Nanobody variants against a bacterial aldolase

The target is bacterial 2,4-dihydroxyhept-2-ene-1,7-dioic acid aldolase.

Target sequence: MTESRAVVGTPHASRYLQQLCKHWAHRFETEFSPTDARIALPLGETRLSASAETLTIDLTAQDAASLPDLRDVVVRHIERFAFRETLRFDWT

Starting nanobody, numbered sequentially along the chain: ELQLVESGGGLVQAGGSLTVSCAASGFPIRQLDMGWSRQAPGKERELVAMIINGRNIKYADTVEGRFTISRDNAKNTLYLQMNSLKPEDTAMYYCVAAELLDVDWPDDEFPYWGQGTQVTVSG

Predicted structure:
């Protein structure tokens, strides 16, 4: 399994999306707007979508062994930005 | 909190070999970019070897072909095998780490450092 998706409830989805993209844009191919993003990480592609109340995260790992690490690194970076709230990542 | 503890340093004759180890605790090393930095007395720190971006290994020109970096995720331990040692390799060797994908060679400094282990090459 190389794909995984989480829909995260937060009123700050666009802020987190942009912070994540700005953090990695110097090192990795990154395209983003306030509502949509794509980041080409070494472990796989990360796509983000922000609405007023949700952040949707779509991962496509380079291989099945990379998917757990890709989930973990994305969560940890978003949690770093989300220091004022607790986010719930329900991966499917 | 991530803690890094180096070991395995010592005195060795020129041409000899030595392995230094870095035991990490509080954080899984598979989620870290890690490496080895060394500092000789009166010299600037030098990044000599690293594993970054999950799997990319890089070496400084001064050690390439002689040093090998490796890790054991099950033991949460990073290693540096040093062969064909020279007196110029005499230094304090520090384990360095950052969260995965947070640093780039050679432009970024690593935020986490161990206390170091001394390697002394005589002869």
């Amino acid at each position: 399994m190389t794909e995984s998706r989480a829909v995260v409830g937060t009123p700050h989805a666009s802020r987190y999306l942009q912070q994540l993209c700005k953090h990695w844009a110097h090192r990795f191919e990154t395209e983003f707007s306030p509502t949509d993003a794509r980041i080409a990480l070494p472990l796989g592609e990360t796509r983000l979508s922000a609405s007023a109340e949700t952040l949707t995260i779509d991962l496509t790992a380079q291989d099945a062994a990379s998917l757990p690490d890709l989930r973990d690194v994305v969560v940890r970076h978003i949690e770093r930005f989300a220091f004022r709230e607790t986010l719930r990542f329900d991966w499917t | 909190e991530l803690q890094l503890v180096e070991s395995g340093g010592g005195l060795v004759q020129a041409g000899g070999s030595l392995t230094v180890s870095c035991a990490a605790s509080g954080f899984p090393i598979r989620q870290l970019d890690m490496g080895w930095s060394r500092q000789a007395p009166g010299k600037e720190r030098e990044l000599v070897a690293m594993i970054i971006n999950g799997r990319n290994i890089k070496y400084a020109d001064t050690v390439e072909g002689r040093f090998t970096i490796s890790r054991d995720n099950a033991k949460n331990t990073l290693y540096l095998q040093m062969n064909s040692l020279k007196p110029e390799d005499t230094a304090m060797y520090y384990c360095v780490a950052a969260e995965l994908l947070d640093v780039d060679w050679p432009d970024d400094e690593f935020p986490y450092w161990g206390q170091g282990t001394q390697v002394t090459v005589s002869g």

All structures and outcomes here are computed predictions, and none is measured.

Trial 1. The starting nanobody, the first parent, takes three mutations: glutamine 31 to valine, arginine 55 to phenylalanine and aspartate 102 to tyrosine. Gln31 hydrogen-bonds to target Asp69, and Arg55 to target Ser66. Asp102, in CDR3, hydrogen-bonds to target His23 and His77 and forms a salt bridge with Arg80. The variant ranks far worse. It has no reliable pose, plausibly because largely nonpolar side chains replace three polar contacts at once.

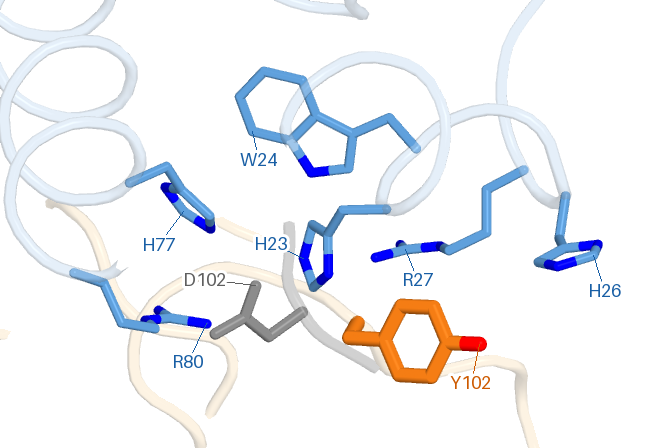
Aspartate 102 to tyrosine is overlaid on the parent's pose, with the old side chain gray, the new one orange, and target residues including His23, His77 and Arg80 blue. The close-ups each come from a single predicted structure, whose polar contacts are dashed; the discussion ignores those that don't recur across predictions.

Trial 2. In CDR2, the mutation is asparagine 53 to leucine. Asn53 hydrogen-bonds to target Arg27 and rests against Pro42. Predicted affinity is lower, and the binder's placement becomes uncertain. Leucine is similar in size but lacks the amide, which suggests that the hydrogen bond is useful.

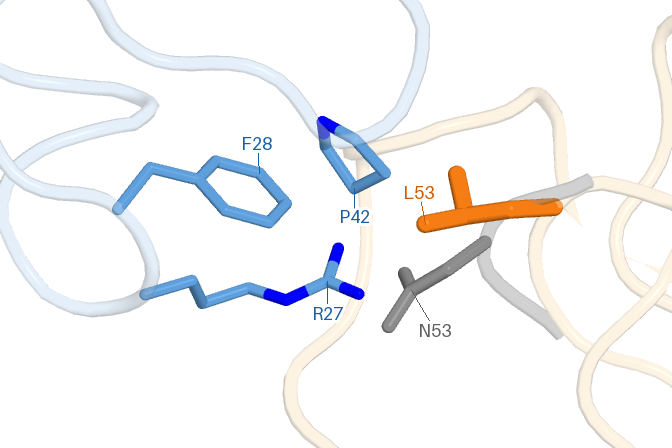
Asparagine 53 to leucine is overlaid on the parent's pose beside target Arg27, Phe28 and Pro42.

Trial 3. CDR3 receives glutamate 99 to aspartate and leucine 101 to phenylalanine. Glu99 forms salt bridges with target Arg76 and Arg80. Leu101 sits among target Trp24, Phe28, Leu41, Pro42 and Val73, with backbone hydrogen bonds to Trp24 and Arg27. The pair is superior by the score and becomes the parent. All these contacts persist, and Phe101 also reaches target Leu43. The larger ring may fill this hydrophobic pocket more fully, although the two mutations are not tested apart.

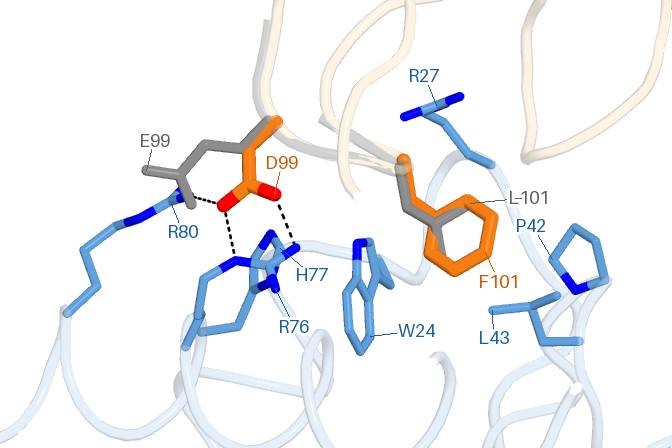
Leucine 101 to phenylalanine and glutamate 99 to aspartate appear with target Trp24, Leu43, Arg76 and Arg80.

Trial 4. The single mutation is valine 103 to alanine, at a CDR3 residue that only grazes target Arg27. Computed binding goes down sharply. No dependable pose emerges, and so slight a contact does not explain the loss.

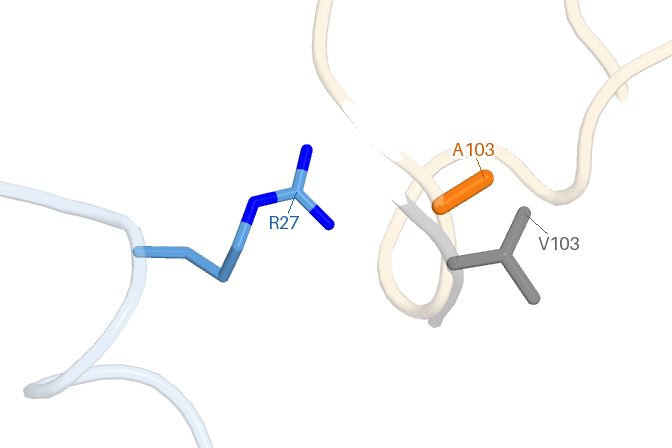
Valine 103 to alanine is shown beside target Arg27.

Trial 5. This variant combines phenylalanine 27 to aspartate, aspartate 99 to glutamate and proline 106 to serine. The binder's Phe27, in CDR1, lies against target Arg76, Asp99 pairs with target Arg76 and Arg80, and Pro106 has no consistent target contact. It ranks better and is the new parent. Asp27 makes a salt bridge with target Arg76, while Glu99 keeps only the Arg76 bridge. Binder Gln31 gains packing against target Val73 and loses its earlier hydrogen bond to Asp69. An acid facing arginine is a plausible source of the gain, but the three mutations share the result.

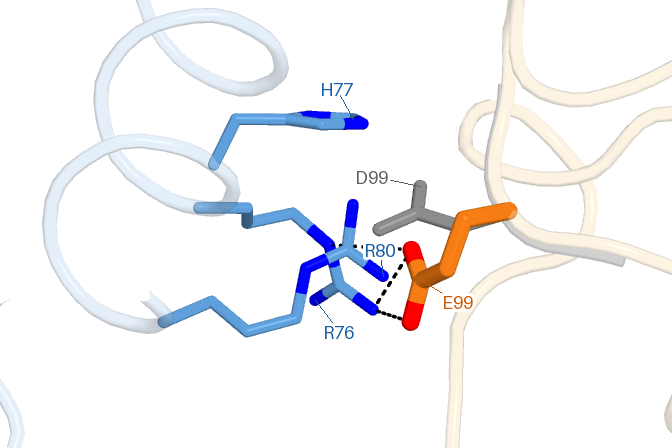
Aspartate 99 to glutamate is shown with target Arg76, His77 and Arg80.

Trial 6. The mutations are glutamine 31 to leucine and phenylalanine 101 to leucine. In this parent, Gln31 hydrogen-bonds to the target backbone at Asp69 and Val73 and lies against Asp72, Val73 and Arg76. Phe101 occupies the hydrophobic pocket. Predicted affinity is essentially unchanged, so the parent stays. Leu31 touches only target Asp72 and Arg76. Leu101 loses target Leu43 but adds a backbone hydrogen bond to Arg27, and binder Arg30 gains a salt bridge with target Asp72. The gains may offset the losses.

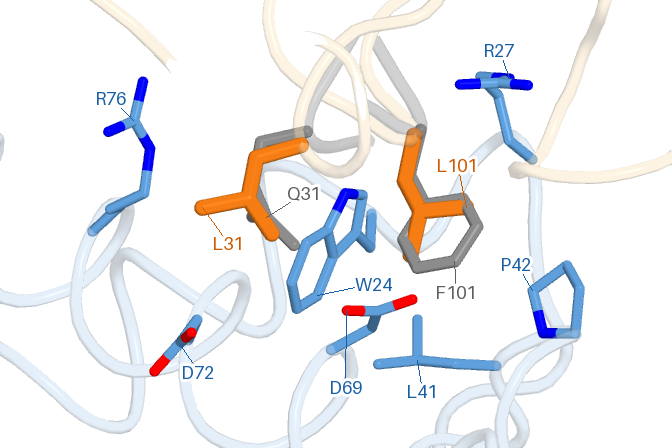
Phenylalanine 101 to leucine and glutamine 31 to leucine appear with target Trp24, Pro42, Asp72 and Arg76.

Trial 7. Arginine 30 to alanine, arginine 55 to tryptophan and leucine 100 to glutamate alter all three CDRs. Arg30 forms a salt bridge with target Asp69, Arg55 pairs with target Asp63 and hydrogen-bonds to Ser66, and Leu100 touches target Val73. The result is far inferior by the score, with no trustworthy pose. Removing two salt bridges and putting a charge against valine could each contribute.

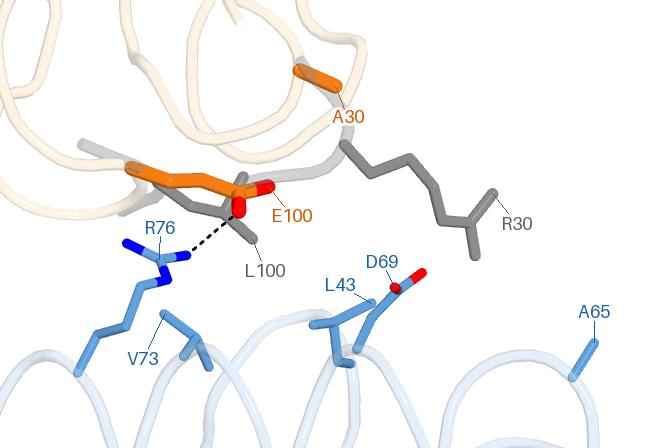
Leucine 100 to glutamate and arginine 30 to alanine appear with target Asp69, Val73 and Arg76.

Trial 8. The parent takes arginine 30 to serine, aspartate 102 to lysine and valine 103 to alanine. Arg30 pairs with target Asp69, Asp102 engages target His23, His77 and Arg80, and Val103 brushes target Arg27. Together they are predicted to weaken binding greatly. The binder cannot be placed with confidence. Lysine would bring a positive charge toward target Arg80, a likely penalty, though valine 103 to alanine also ranks far worse alone in trial 4.

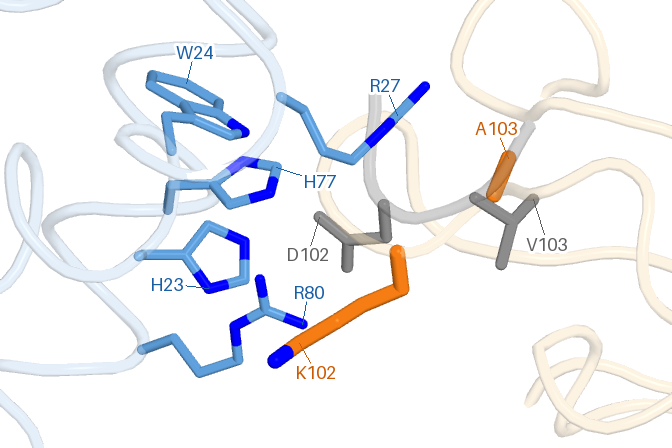
Aspartate 102 to lysine and valine 103 to alanine are overlaid on the parent's pose near target His23, Arg27, His77 and Arg80.

Trial 9. Proline 28 to leucine accompanies arginine 30 to serine and aspartate 102 to asparagine. Pro28 lightly touches target Arg76, Arg30 pairs with target Asp69, and Asp102 holds the target's two histidines and Arg80. Predicted affinity is much lower, and the pose is unresolved. Asparagine keeps aspartate's shape without its charge, so losing the salt bridges at binder positions 30 and 102 is a reasonable explanation.

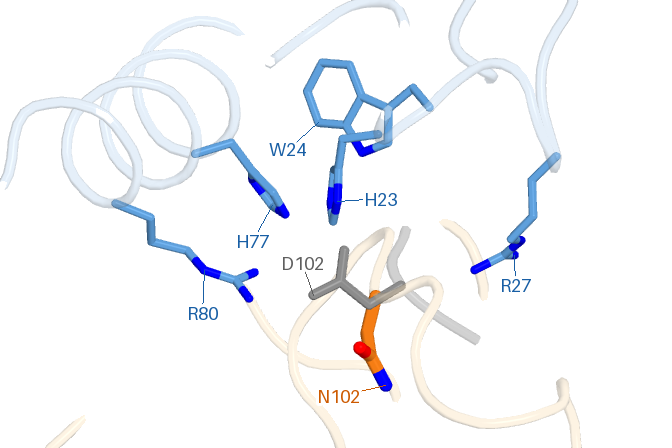
Aspartate 102 to asparagine is shown with target His23, His77 and Arg80.

Trial 10. Asparagine 53 to phenylalanine is paired with aspartate 102 to valine. Asn53 rests on target Pro42, and Asp102 bonds to target His23, His77 and Arg80. This variant ranks far worse and yields no credible complex. Valine cannot make aspartate's side-chain bonds, and a bulky ring at position 53 may add to the cost.

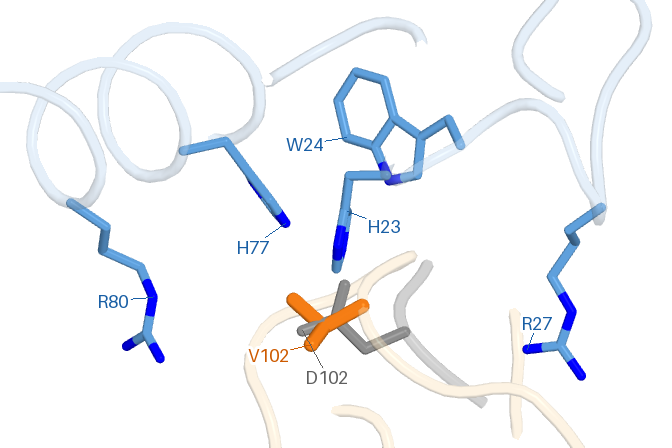
Aspartate 102 to valine is shown among target His23, Trp24, His77 and Arg80.

Trial 11. The mutations are asparagine 53 to isoleucine, phenylalanine 101 to tyrosine and aspartate 102 to asparagine. Asn53 touches target Pro42, Phe101 fills the pocket around target Trp24, and Asp102 links the target's histidines and Arg80. Computed binding goes down steeply, leaving no reliable contacts to inspect. A hydroxyl in the nonpolar pocket or the missing charge could be responsible, and the effect of Ile53 cannot be separated.

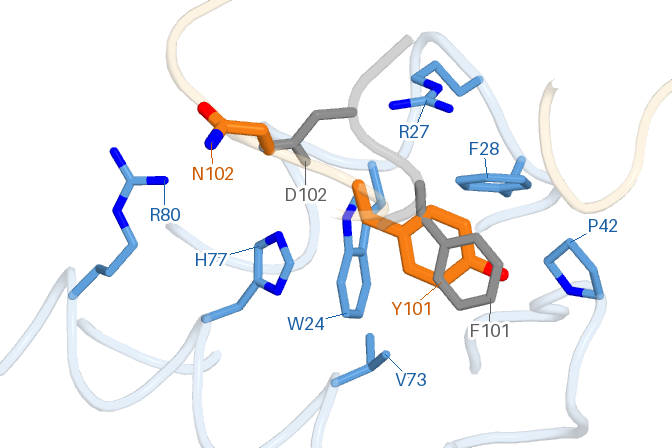
Phenylalanine 101 to tyrosine and aspartate 102 to asparagine appear with target Trp24, Phe28, His77 and Arg80.

Trial 12. Arginine 55 to serine comes with aspartate 104 to tryptophan. Arg55 contacts target Asp63 and Ser66, while Asp104 forms a salt bridge with target Arg27. By the score, the variant is far inferior. Its docking is uncertain, perhaps because each mutation removes a charge pair that helps orient the binder.

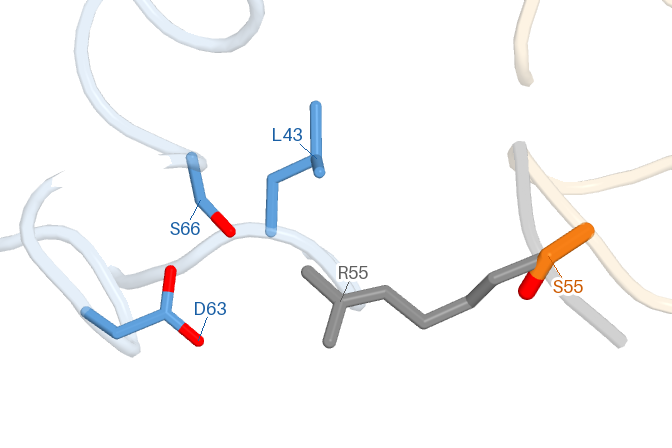
Arginine 55 to serine is shown with target Leu43, Asp63 and Ser66.

Trial 13. Valine 103 to alanine is tried alone on the parent from trial 5, where Val103 makes only glancing contact with target Arg27. The mutation is predicted to strengthen binding and is carried forward. Ala103 makes a backbone hydrogen bond to target Arg27, and neighbouring Asp102 gains a hydrogen bond to target Trp24 and packing against His77. The smaller side chain may let this loop settle closer. The opposite result in trial 4 suggests a dependence on binder positions 27, 99 or 106, though the contacts do not show how.

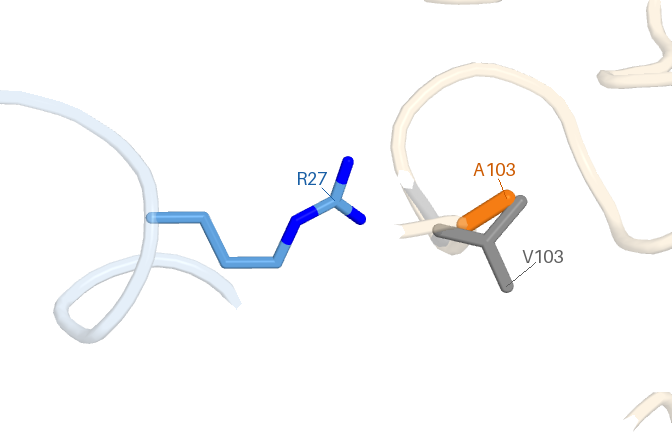
Valine 103 to alanine is drawn next to target Arg27.

Trial 14. The new parent receives asparagine 53 to serine, phenylalanine 101 to leucine and alanine 103 to valine. Asn53 hydrogen-bonds to target Arg27 and touches Phe28 and Pro42, Phe101 fills the pocket, and Ala103 has its backbone bond to target Arg27. The variant ranks far worse. Ser53 retains only target Pro42, Leu101 loses target Leu43, and Val103 hardly reaches target Arg27. Binder Gln31 loses its bonds to the target backbone and its packing on Val73, although Arg55 gains a hydrogen bond to target Ser66. Several small losses probably add up.

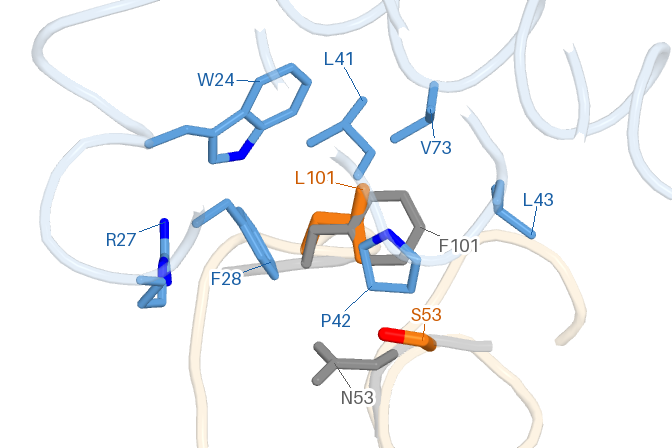
Phenylalanine 101 to leucine and asparagine 53 to serine appear with target Arg27, Phe28, Pro42 and Leu43.

Trial 15. CDR3 takes leucine 100 to isoleucine and aspartate 102 to asparagine. Leu100 lies against target Val73. Asp102 hydrogen-bonds to target His23, Trp24 and His77, makes a backbone bond to Arg27 and pairs with Arg80. Predicted affinity is far lower, with no convincing pose. Both mutations roughly preserve size, so the lost charge is a likely cause, though isoleucine's different branching may also matter.

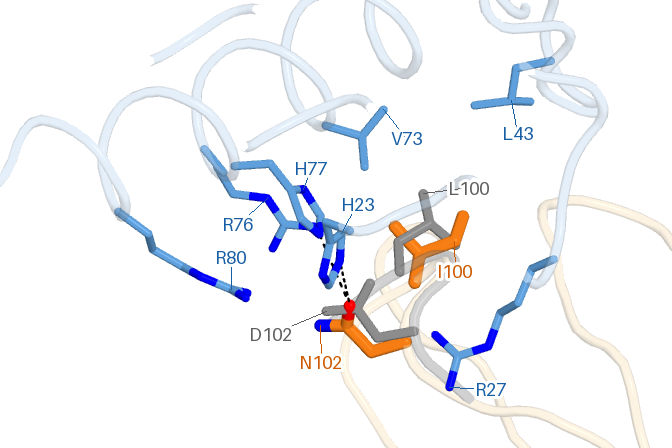
Aspartate 102 to asparagine and leucine 100 to isoleucine appear with target His23, Val73, His77 and Arg80.

Trial 16. The mutations are glutamate 99 to glutamine, phenylalanine 101 to glutamine and aspartate 102 to threonine. Glu99 now only skims target Arg76, His77 and Arg80, while Phe101 holds the pocket and Asp102 its polar network. Computed binding goes down greatly. No pose is well supported, probably because the variant gives up both the pocket's hydrophobic partner and the adjacent charge.

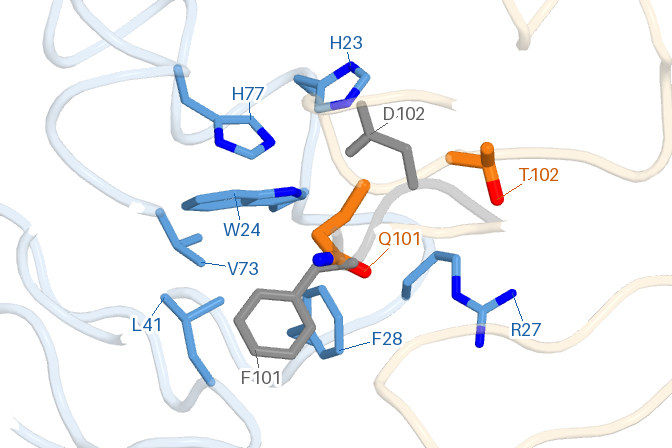
Phenylalanine 101 to glutamine and aspartate 102 to threonine appear with target His23, Trp24, Phe28 and His77.

The best design overall comes from trial 13. It ranks far better than the start, and its predicted interface is moderately confident. It carries phenylalanine 27 to aspartate, leucine 101 to phenylalanine, valine 103 to alanine and proline 106 to serine, with position 99 back at glutamate.

Final sequence: ELQLVESGGGLVQAGGSLTVSCAASGDPIRQLDMGWSRQAPGKERELVAMIINGRNIKYADTVEGRFTISRDNAKNTLYLQMNSLKPEDTAMYYCVAAELFDADWSDDEFPYWGQGTQVTVSG

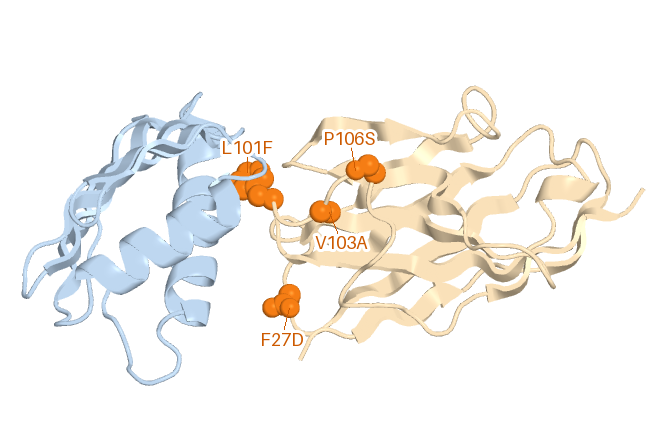
The whole final complex shows the target in pale blue and the binder in pale orange, with side chains that differ from the start as orange spheres.

The predictions favor a CDR3 that sets a hydrophobic side chain beside an acid. Binder Phe101 fills the pocket of target Trp24, Phe28, Leu41, Pro42, Leu43 and Val73, and leucine can serve there in some combinations. Binder Asp102 meets target His23, Trp24, His77 and Arg80. Every variant replacing it ranks far worse, although each also carries other mutations. On either side, Leu100 covers target Val73, and alanine is favored at 103, but only in the later background.

Around this core, the predictions favor complementary polar groups: binder Asp27 opposite target Arg76, Arg30 opposite target Asp69, and Asn53 bonding to target Arg27. Binder Gln31 lies along the target helix, though leucine is tolerated in one pairing. The predictions argue against leucine at 53 and, on the evidence of combined mutations only, against polar groups at 100 or 101 and against removing the charges at 30, 55, 102 or 104.